A surface made largely of leucine, valine and proline side chains offers a binder few hydrogen bonds to steer by, and the charged residues along its edge must either stay in water or find polar partners. That is the problem posed by this site on a polyketide cyclase/dehydrase, which spans helices, strands and loops. The binder is an 84-residue miniprotein that meets it with two helices and the loop between them.

Target sequence: MTRTCTASSVAPAETLWALVARPDRWSTWAPHVRGAWGLGSPEVEAGRRGAVRLLGVLPVPARIDAVEPGRSWAWIVGPVHLVHAVEPAPGGCVVSMTLDAPAPVEAAYGPVVALFTRRLAEVAAR

Starting binder sequence: MTAKEKFQKRVRKMIETAVEGFKKIAMQNKPGLTKEEVEEAVYGLQNLINMIFRAQLKDKDFVKELEKELKKAMEKALEEILNS

Structure prediction before any mutation:
């Protein structure tokens, strides 16, 4: 099952890209993120295998599938495949997160991903 | 404390931390959210965490306990988010 969540931001696409593609920046818009390891530095790197600690709970294995610098990148985190994309648009940019997961997981996680997409777009404009 | 008791305490701590982190994010973003959006995210997170419990924990009685505790914690968090 696939869901795409989008949000518009008045911030430049480059600002959104830095917040979403640089693991050391994730805590600036998601303060509950406690760590990410082995995924690349300063930006995520295709083919890297590592982990994230979400919401202060157990580490979840992760693998970076693809990176199109400045535009999109994709990874697998547990049973979930996520694509992050940023596109310039009049007056700013559009950010998206595409979730592909088994139907029960998509139904549960989809609303959460939608919340995070809106949060990222808002934080970037501050 | 036994190894089993230590493990169960760690799992409960992880739940508490996850719920608190989610509540903080939702409260920080409340001005841009509808009541329905908050409810969907709360119930979605609860379901996701329960799926993780069922997939990773073998003790079915412990899983049932965790599901009850998570439900109470998420209901309290939802009330706090909506009333903050």
């Amino acid at each position: 099952m696939t869901r795409t969540c989008t949000a518009s931001s008045v911030a430049p696409a480059e600002t959104l890209w830095a917040l979403v593609a640089r693991p050391d920046r994730w805590s600036t818009w998601a303060p509950h993120v406690r760590g990410a390891w082995g995924l690349g530095s300063p930006e995520v790197e295709a083919g890297r295998r590592g982990a994230v600690r979400l919401l202060g709970v157990l580490p979840v294995p992760a693998r970076i599938d693809a990176v199109e610098p400045g535009r999109s990148w994709a990874w697998i985190v547990g049973p979930v495949h996520l694509v992050h994309a940023v596109e310039p648009a009049p007056g700013g940019c559009v950010v998206s997160m595409t979730l592909d997961a088994p139907a029960p997981v998509e139904a549960a996680y989809g609303p959460v991903v939608a919340l995070f997409t809106r949060r990222l777009a808002e934080v970037a404009a501050r | 404390m036994t190894a089993k008791e230590k493990f169960q305490k760690r799992v409960r701590k992880m739940i508490e931390t996850a719920v608190e982190g989610f509540k903080k994010i939702a409260m920080q973003n409340k001005p841009g959210l509808t009541k329905e959006e908050v409810e969907e995210a709360v119930y979605g997170l609860q379901n996701l965490i329960n799926m993780i419990f069922r997939a990773q924990l073998k003790d079915k009685d412990f899983v049932k306990e965790l599901e009850k505790e998570l439900k109470k914690a998420m209901e309290k968090a939802l009330e706090e988010i909506l009333n903050s």

The structures and binding effects described here are computed, and it would take experiments to confirm them. Each variant makes one replacement in the working design, meaning the best design so far, and is compared with it.

## Variant 1: N29E

With N29E, at the end of the binder's first helix, predicted affinity rises sharply. The asparagine rests against target R119, whereas the longer glutamate lies along target L115 and R118 and forms a salt bridge with R118, despite the like charge of target E122 nearby. Binder E37 gives up its own bridge to R118, and among other shifts, binder F22 and I52 reach target F116 and L54, respectively. Either reach or charge could be responsible. The replacement enters the working design.

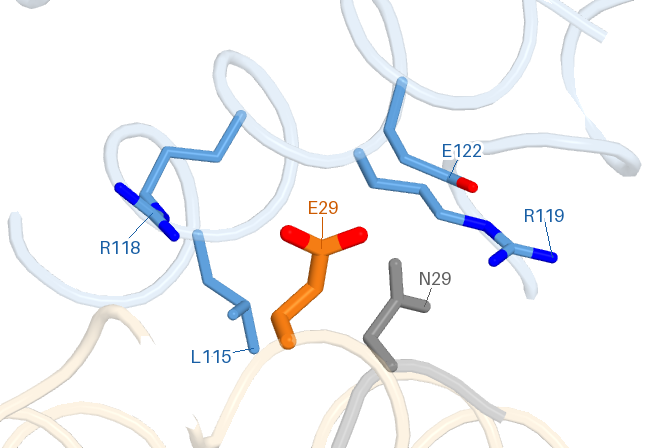
N29E beside target L115, R118, R119 and E122, with the old side chain in gray, the new one in orange and target residues in blue. Throughout, dashed lines are the polar contacts of just the one model drawn; the text goes by what most predictions agree on, which may be fewer bonds.

## Variant 2: E40I

E40I, in the second helix, makes predicted affinity fall steeply. Both side chains lie against target P111, but binder E29 now leaves target L115 and switches its salt bridge from R118 to R119. A stiff, branched side chain against the proline may disturb how the neighboring part of the binder sits. The working design keeps E40.

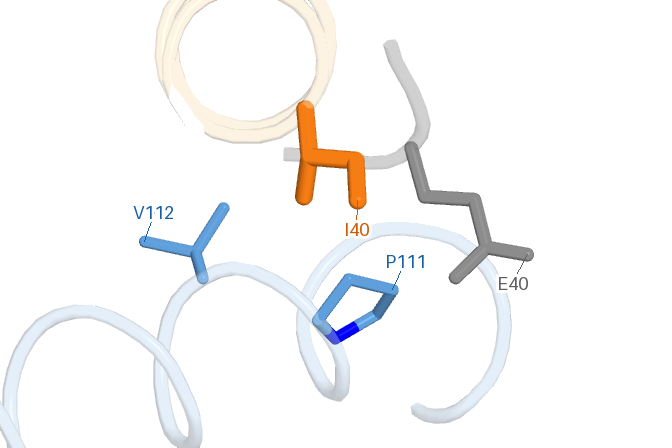
E40I next to target P111 and V112.

## Variant 3: M14G

M14G removes a side chain from the first helix, and predicted affinity rises by a wide margin. The methionine presses on target L55 and G56, while glycine only grazes L55. In exchange, binder F7 reaches target L58, binder A18 meets target H32, and binder F53 meets target L55. The likely reading is that methionine props the surfaces apart, and its removal lets them settle together. G14 is carried forward alongside E29.

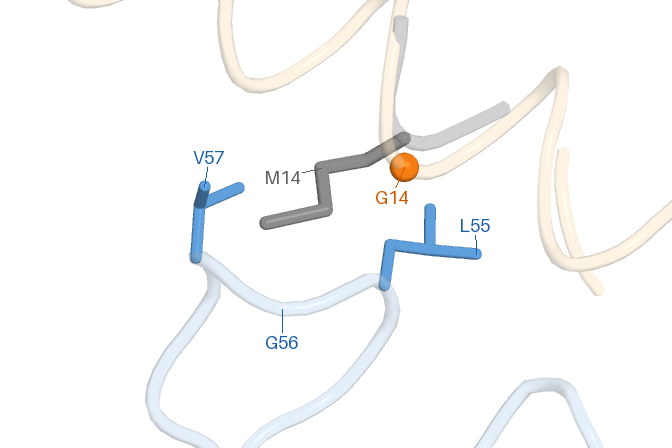
M14G opposite target L55, G56 and V57.

## Variant 4: E40G

Predicted affinity is essentially unchanged by E40G in the second helix. Most of the contact with target P111 goes with the side chain, so the glutamate seems to contribute little. This suggests that isoleucine's penalty comes from its own shape more than from the missing charge. E40 stays.

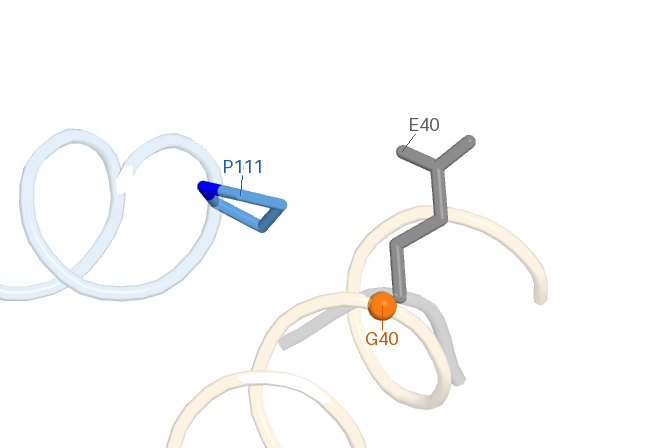
E40G beside target P111.

## Variant 5: G21Y

When G21Y puts an aromatic ring on the first helix, predicted affinity falls. Glycine hardly reaches target P31; tyrosine lies against it and hydrogen-bonds to the backbone of target S27 and T28. However, binder A18 loses target H32, so the added bulk may lift the helix and cost more than the new bonds return. The variant is set aside.

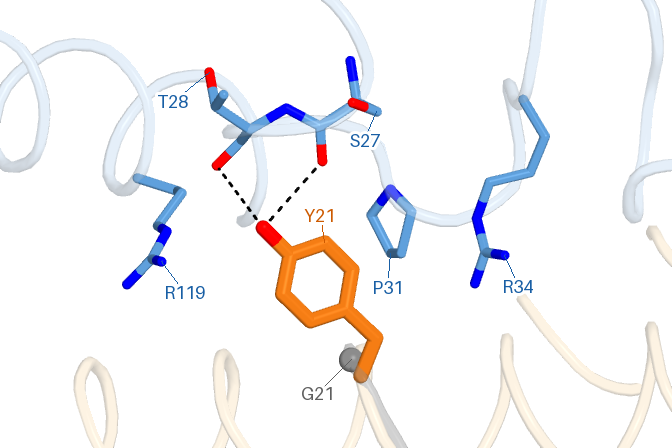
G21Y among target S27, T28, P31, R34 and R119.

## Variant 6: E29Q

E29Q neutralizes a charge at the end of the first helix, and predicted affinity holds steady. Glutamine still lies along target L115 and R118, with a hydrogen bond to the L115 backbone in place of the salt bridge, and it avoids repulsion from target E122. Since glutamine and glutamate are both a carbon longer than asparagine, reach looks more important here than charge. The working design retains E29.

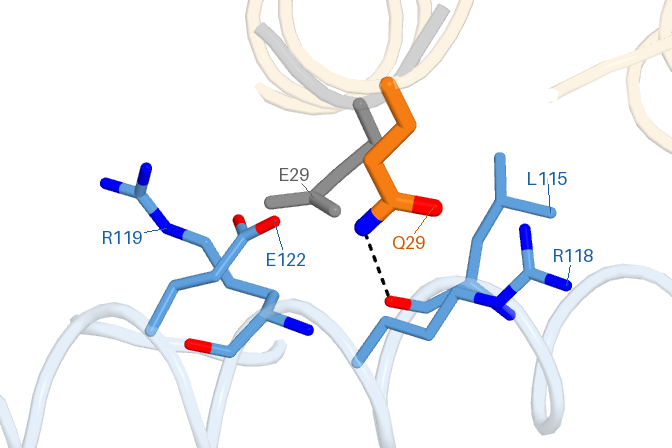
E29Q with target L115, R118, R119 and E122.

## Variant 7: R10K

The conservative replacement R10K, in the first helix, leaves predicted affinity about where it is. Arginine leans on target V57, which the shorter lysine only brushes. That contact appears to be worth little, and R10 remains.

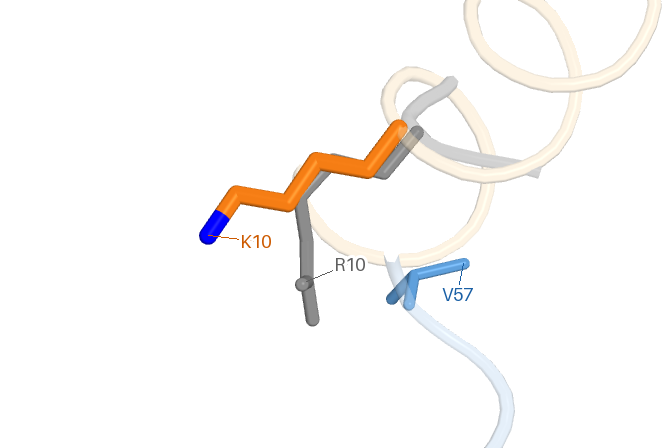
R10K near target V57.

## Variant 8: Q56K

Q56K, in the second helix, brings no appreciable change in predicted affinity. Glutamine skims target P59 and V60, while lysine lies against target L58 and hydrogen-bonds to the P59 backbone. Binder F53 meanwhile loses target L55, so gain and loss may cancel. The replacement is not kept.

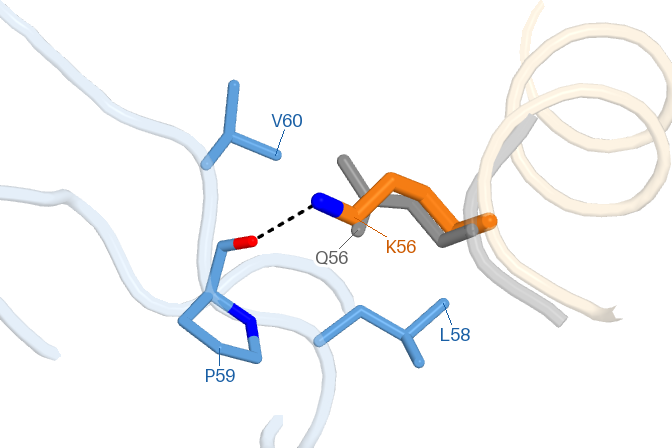
Q56K alongside target L58, P59 and V60.

## Variant 9: I52L

Predicted affinity stays level with I52L in the second helix. Isoleucine contacts target L54, and leucine extends that to L55 and L58, but binder F53 again parts from target L55. The hydrophobic contact seems to be redistributed among neighbors without improving the overall fit. I52 is retained.

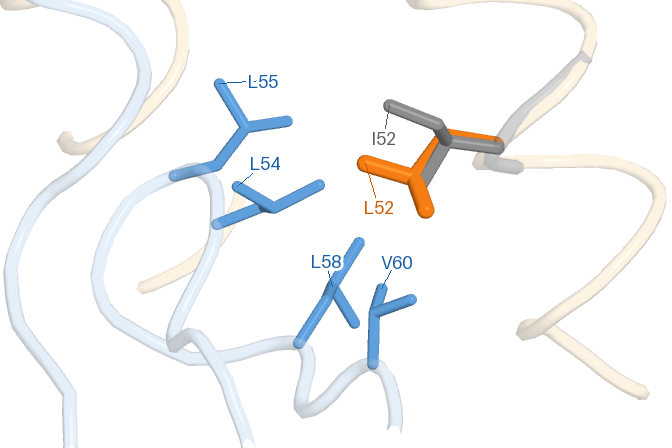
I52L facing target L54, L55, L58 and V60.

## Variant 10: I49S

I49S makes a second-helix position small and polar, with little effect on predicted affinity. Neither side chain does more than graze target L55. Contacts shuffle elsewhere: binder T17 gains target R34, for example, while binder F7 and L45 lose target L58 and V112. Position 49 appears tolerant in this setting, and the working design is unchanged.

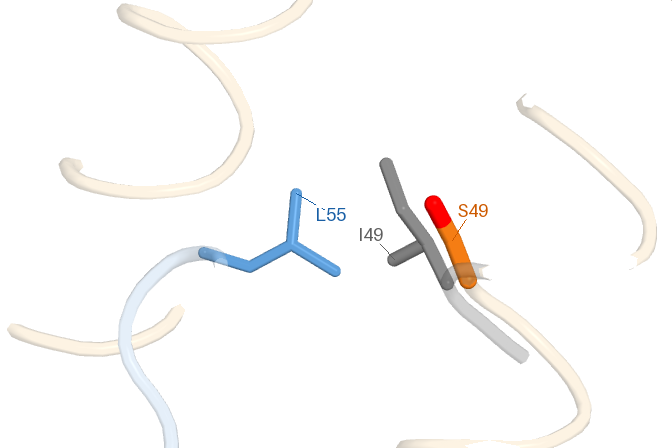
I49S close to target L55.

## Variant 11: L45W

Although L45W adds a large ring to the second helix, predicted affinity scarcely moves. Tryptophan keeps leucine's contact with target V112 and also lies against target H32, forming a hydrogen bond with it, while binder V11 loses target V57. There seems to be room for bulk here but no net reward for it, so L45 stays.

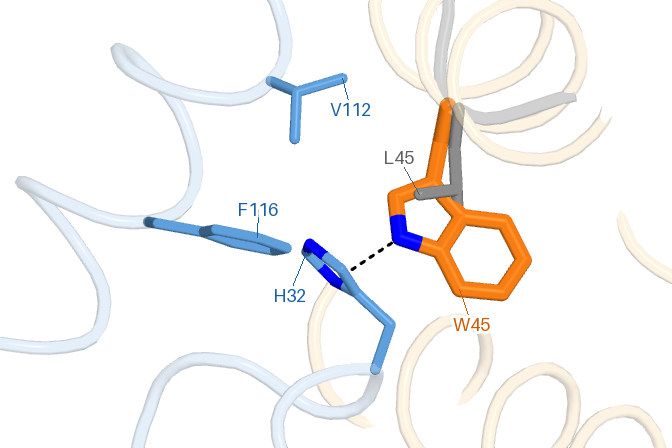
L45W with target H32, V112 and F116.

## Variant 12: A41M

Predicted affinity falls with A41M, a turn earlier on the same helix. Alanine sits against target P111; methionine reaches L115 as well, and binder E29 gains a backbone hydrogen bond with target R118. These added contacts do not explain the decline, though the space may simply be too tight for methionine. The working design keeps alanine.

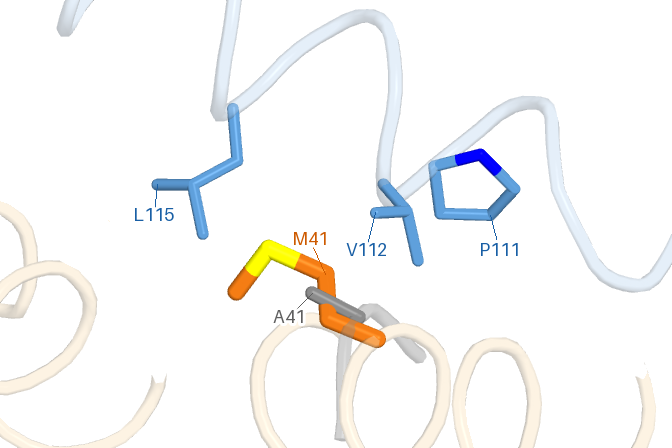
A41M against target P111, V112 and L115.

## Variant 13: L33S

L33S, in the loop between the binder's helices, is neutral for predicted affinity. Leucine's nonpolar contact with target R118 becomes a hydrogen bond from serine, and binder V11 slips off target V57. Arginine has both an aliphatic stem and a polar tip, which may be why either partner serves. L33 remains.

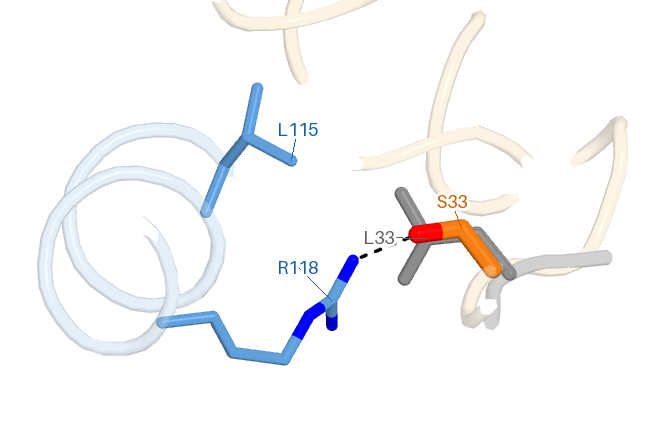
L33S beside target L115 and R118.

## Variant 14: A18F

With A18F, in the middle of the first helix, predicted affinity falls sharply. Alanine fits against target H32, whereas phenylalanine spreads over target P31, H32 and L55. Further along the helix, binder F22 loses target F116 and binder E29 no longer lies along target R118. The ring probably acts as a wedge, gaining local contact while prying other parts of the interface open. It is not carried forward.

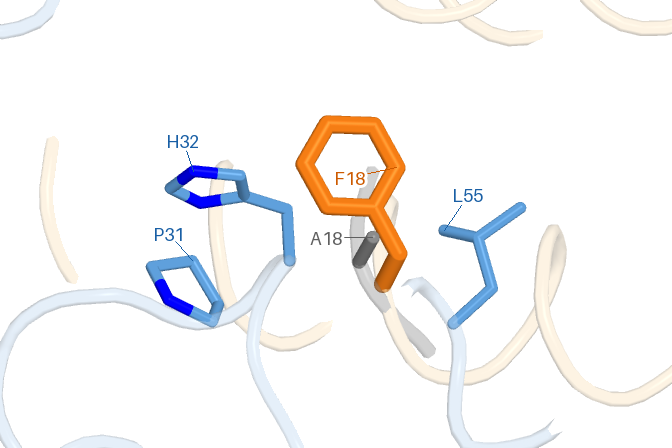
A18F amid target P31, H32 and L55.

## Variant 15: G21V

G21V places a small branched side chain on the first helix, and predicted affinity falls. Valine makes fuller contact with target P31 than glycine does, but binder A18 loses target H32, just as it does with tyrosine. The shared loss suggests that even modest bulk here holds the helix off the target loop. G21 stays.

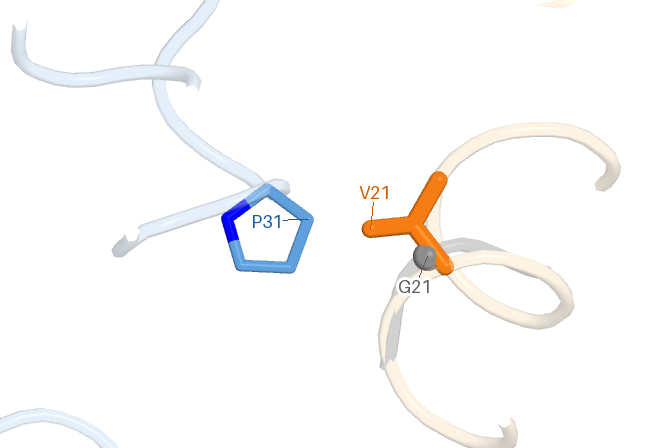
G21V opposite target P31.

## Variant 16: I15E

A large fall in predicted affinity follows I15E in the first helix. Isoleucine makes only glancing contact with target L55, and with glutamate the binder cannot be reliably placed on the target, so there are no new contacts to interpret. A charge in nonpolar surroundings might upset either the interface or the binder's own fold. I15 is retained.

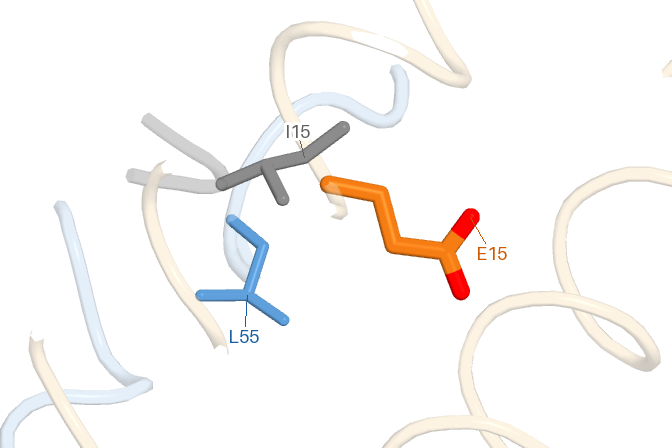
The site of I15E near target L55.

## Variant 17: L48M

L48M, in the second helix, gives about the same predicted affinity. Leucine rests on target Y109, and the flexible methionine adds target V105 and A108, while binder M51 loses target P104. The broader contact may be offset by that neighbor's loss. The working design does not change.

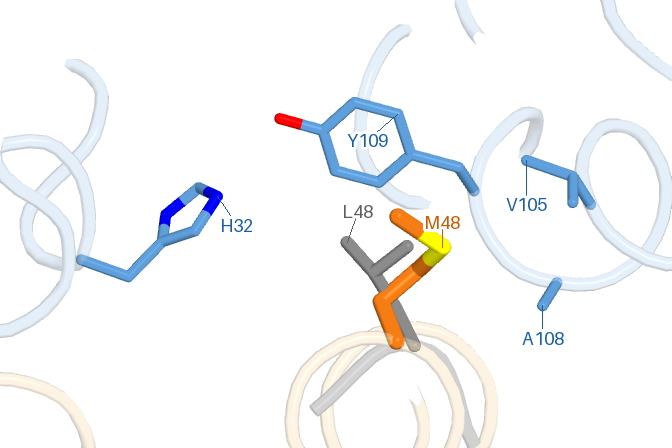
L48M among target H32, V105, A108 and Y109.

## Variant 18: A41I

On making A41I in the second helix, predicted affinity falls. Like methionine, isoleucine adds target L115 to alanine's contact with P111. Here binder F22 also loses target F116, and binder E29 and L33 no longer rest against target R118. Both a flexible and a branched replacement fare worse than alanine, which points to size as the difficulty. A41 stays.

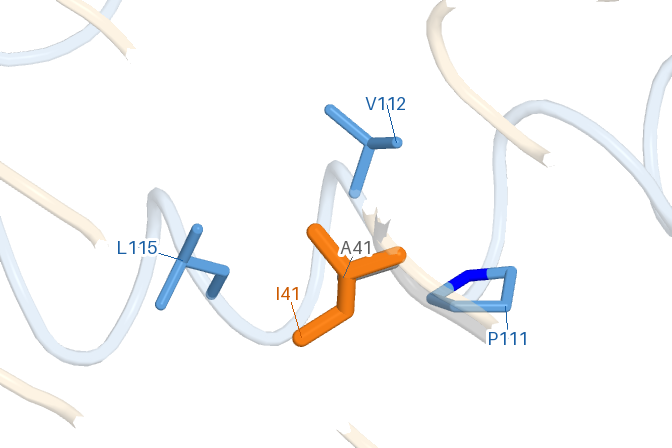
A41I next to target P111, V112 and L115.

## Variant 19: L48T

L48T puts a smaller, partly polar side chain on the second helix, and predicted affinity rises. Threonine contacts target Y109 just as leucine does, so the contacts do not account for the gain. Given that methionine is neutral, a shorter side chain may let the helix sit more comfortably. T48 joins the working design.

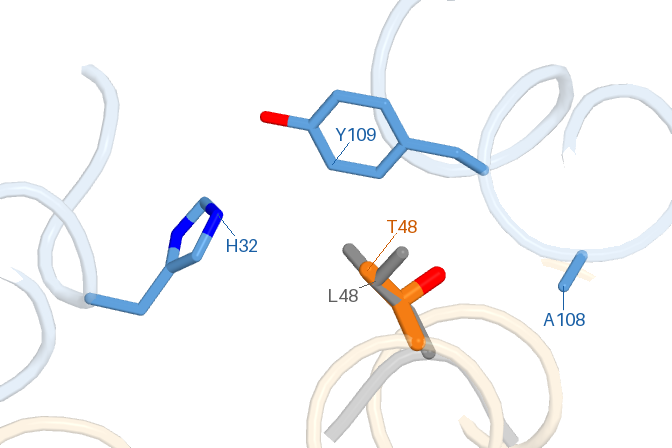
L48T with target H32, A108 and Y109.

## What this target wants from a binder

The best design overall combines N29E, M14G and L48T. Its predicted affinity is far above that of the start, and its interface is modelled with confidence.

Final binder sequence: MTAKEKFQKRVRKGIETAVEGFKKIAMQEKPGLTKEEVEEAVYGLQNTINMIFRAQLKDKDFVKELEKELKKAMEKALEEILNS

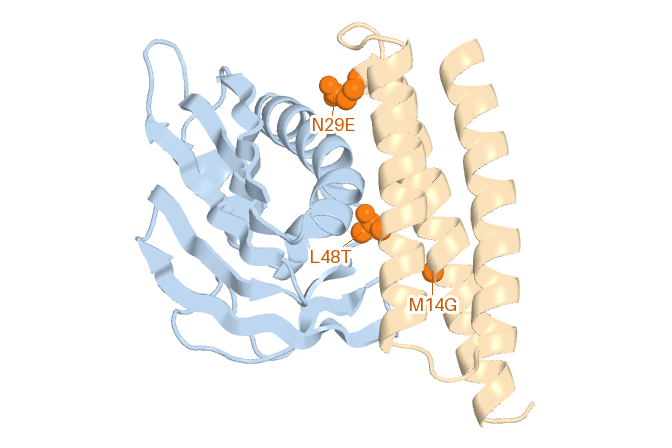
The final complex, with the target in pale blue, the binder in pale orange and the side chains that differ from the start as orange spheres.

The predictions favor a broad, mostly hydrophobic face. On the target's helical side, binder F22 covers target L115 and F116, binder I25 spans target P31, L115 and R119, binder L45 meets target H32 and V112, and binder M51 meets target P104 and V105. On the strand side, binder F7, I49, I52 and F53 share the patch formed by target L54, L55, V57 and L58.

At the charged edge, they favor polar side chains with enough reach. Binder Q28 hydrogen-bonds to target R119, and either glutamate or glutamine at binder position 29 can lie along target L115 and R118. The salt bridge seems optional, and it is absent from the final model. Binder positions 10, 33 and 56 accept the alternatives tried, as do 45, 49 and 52.

Where the surfaces come closest, the predictions favor small binder residues: glycine at 14 and 21, alanine at 18 and 41, and threonine at 48. They argue against added bulk at 14, 18, 21 and 41, isoleucine at 40, and a negative charge at 15. On this target, predicted affinity seems to depend less on how much any one side chain touches than on whether it lets the rest of the binder lie close.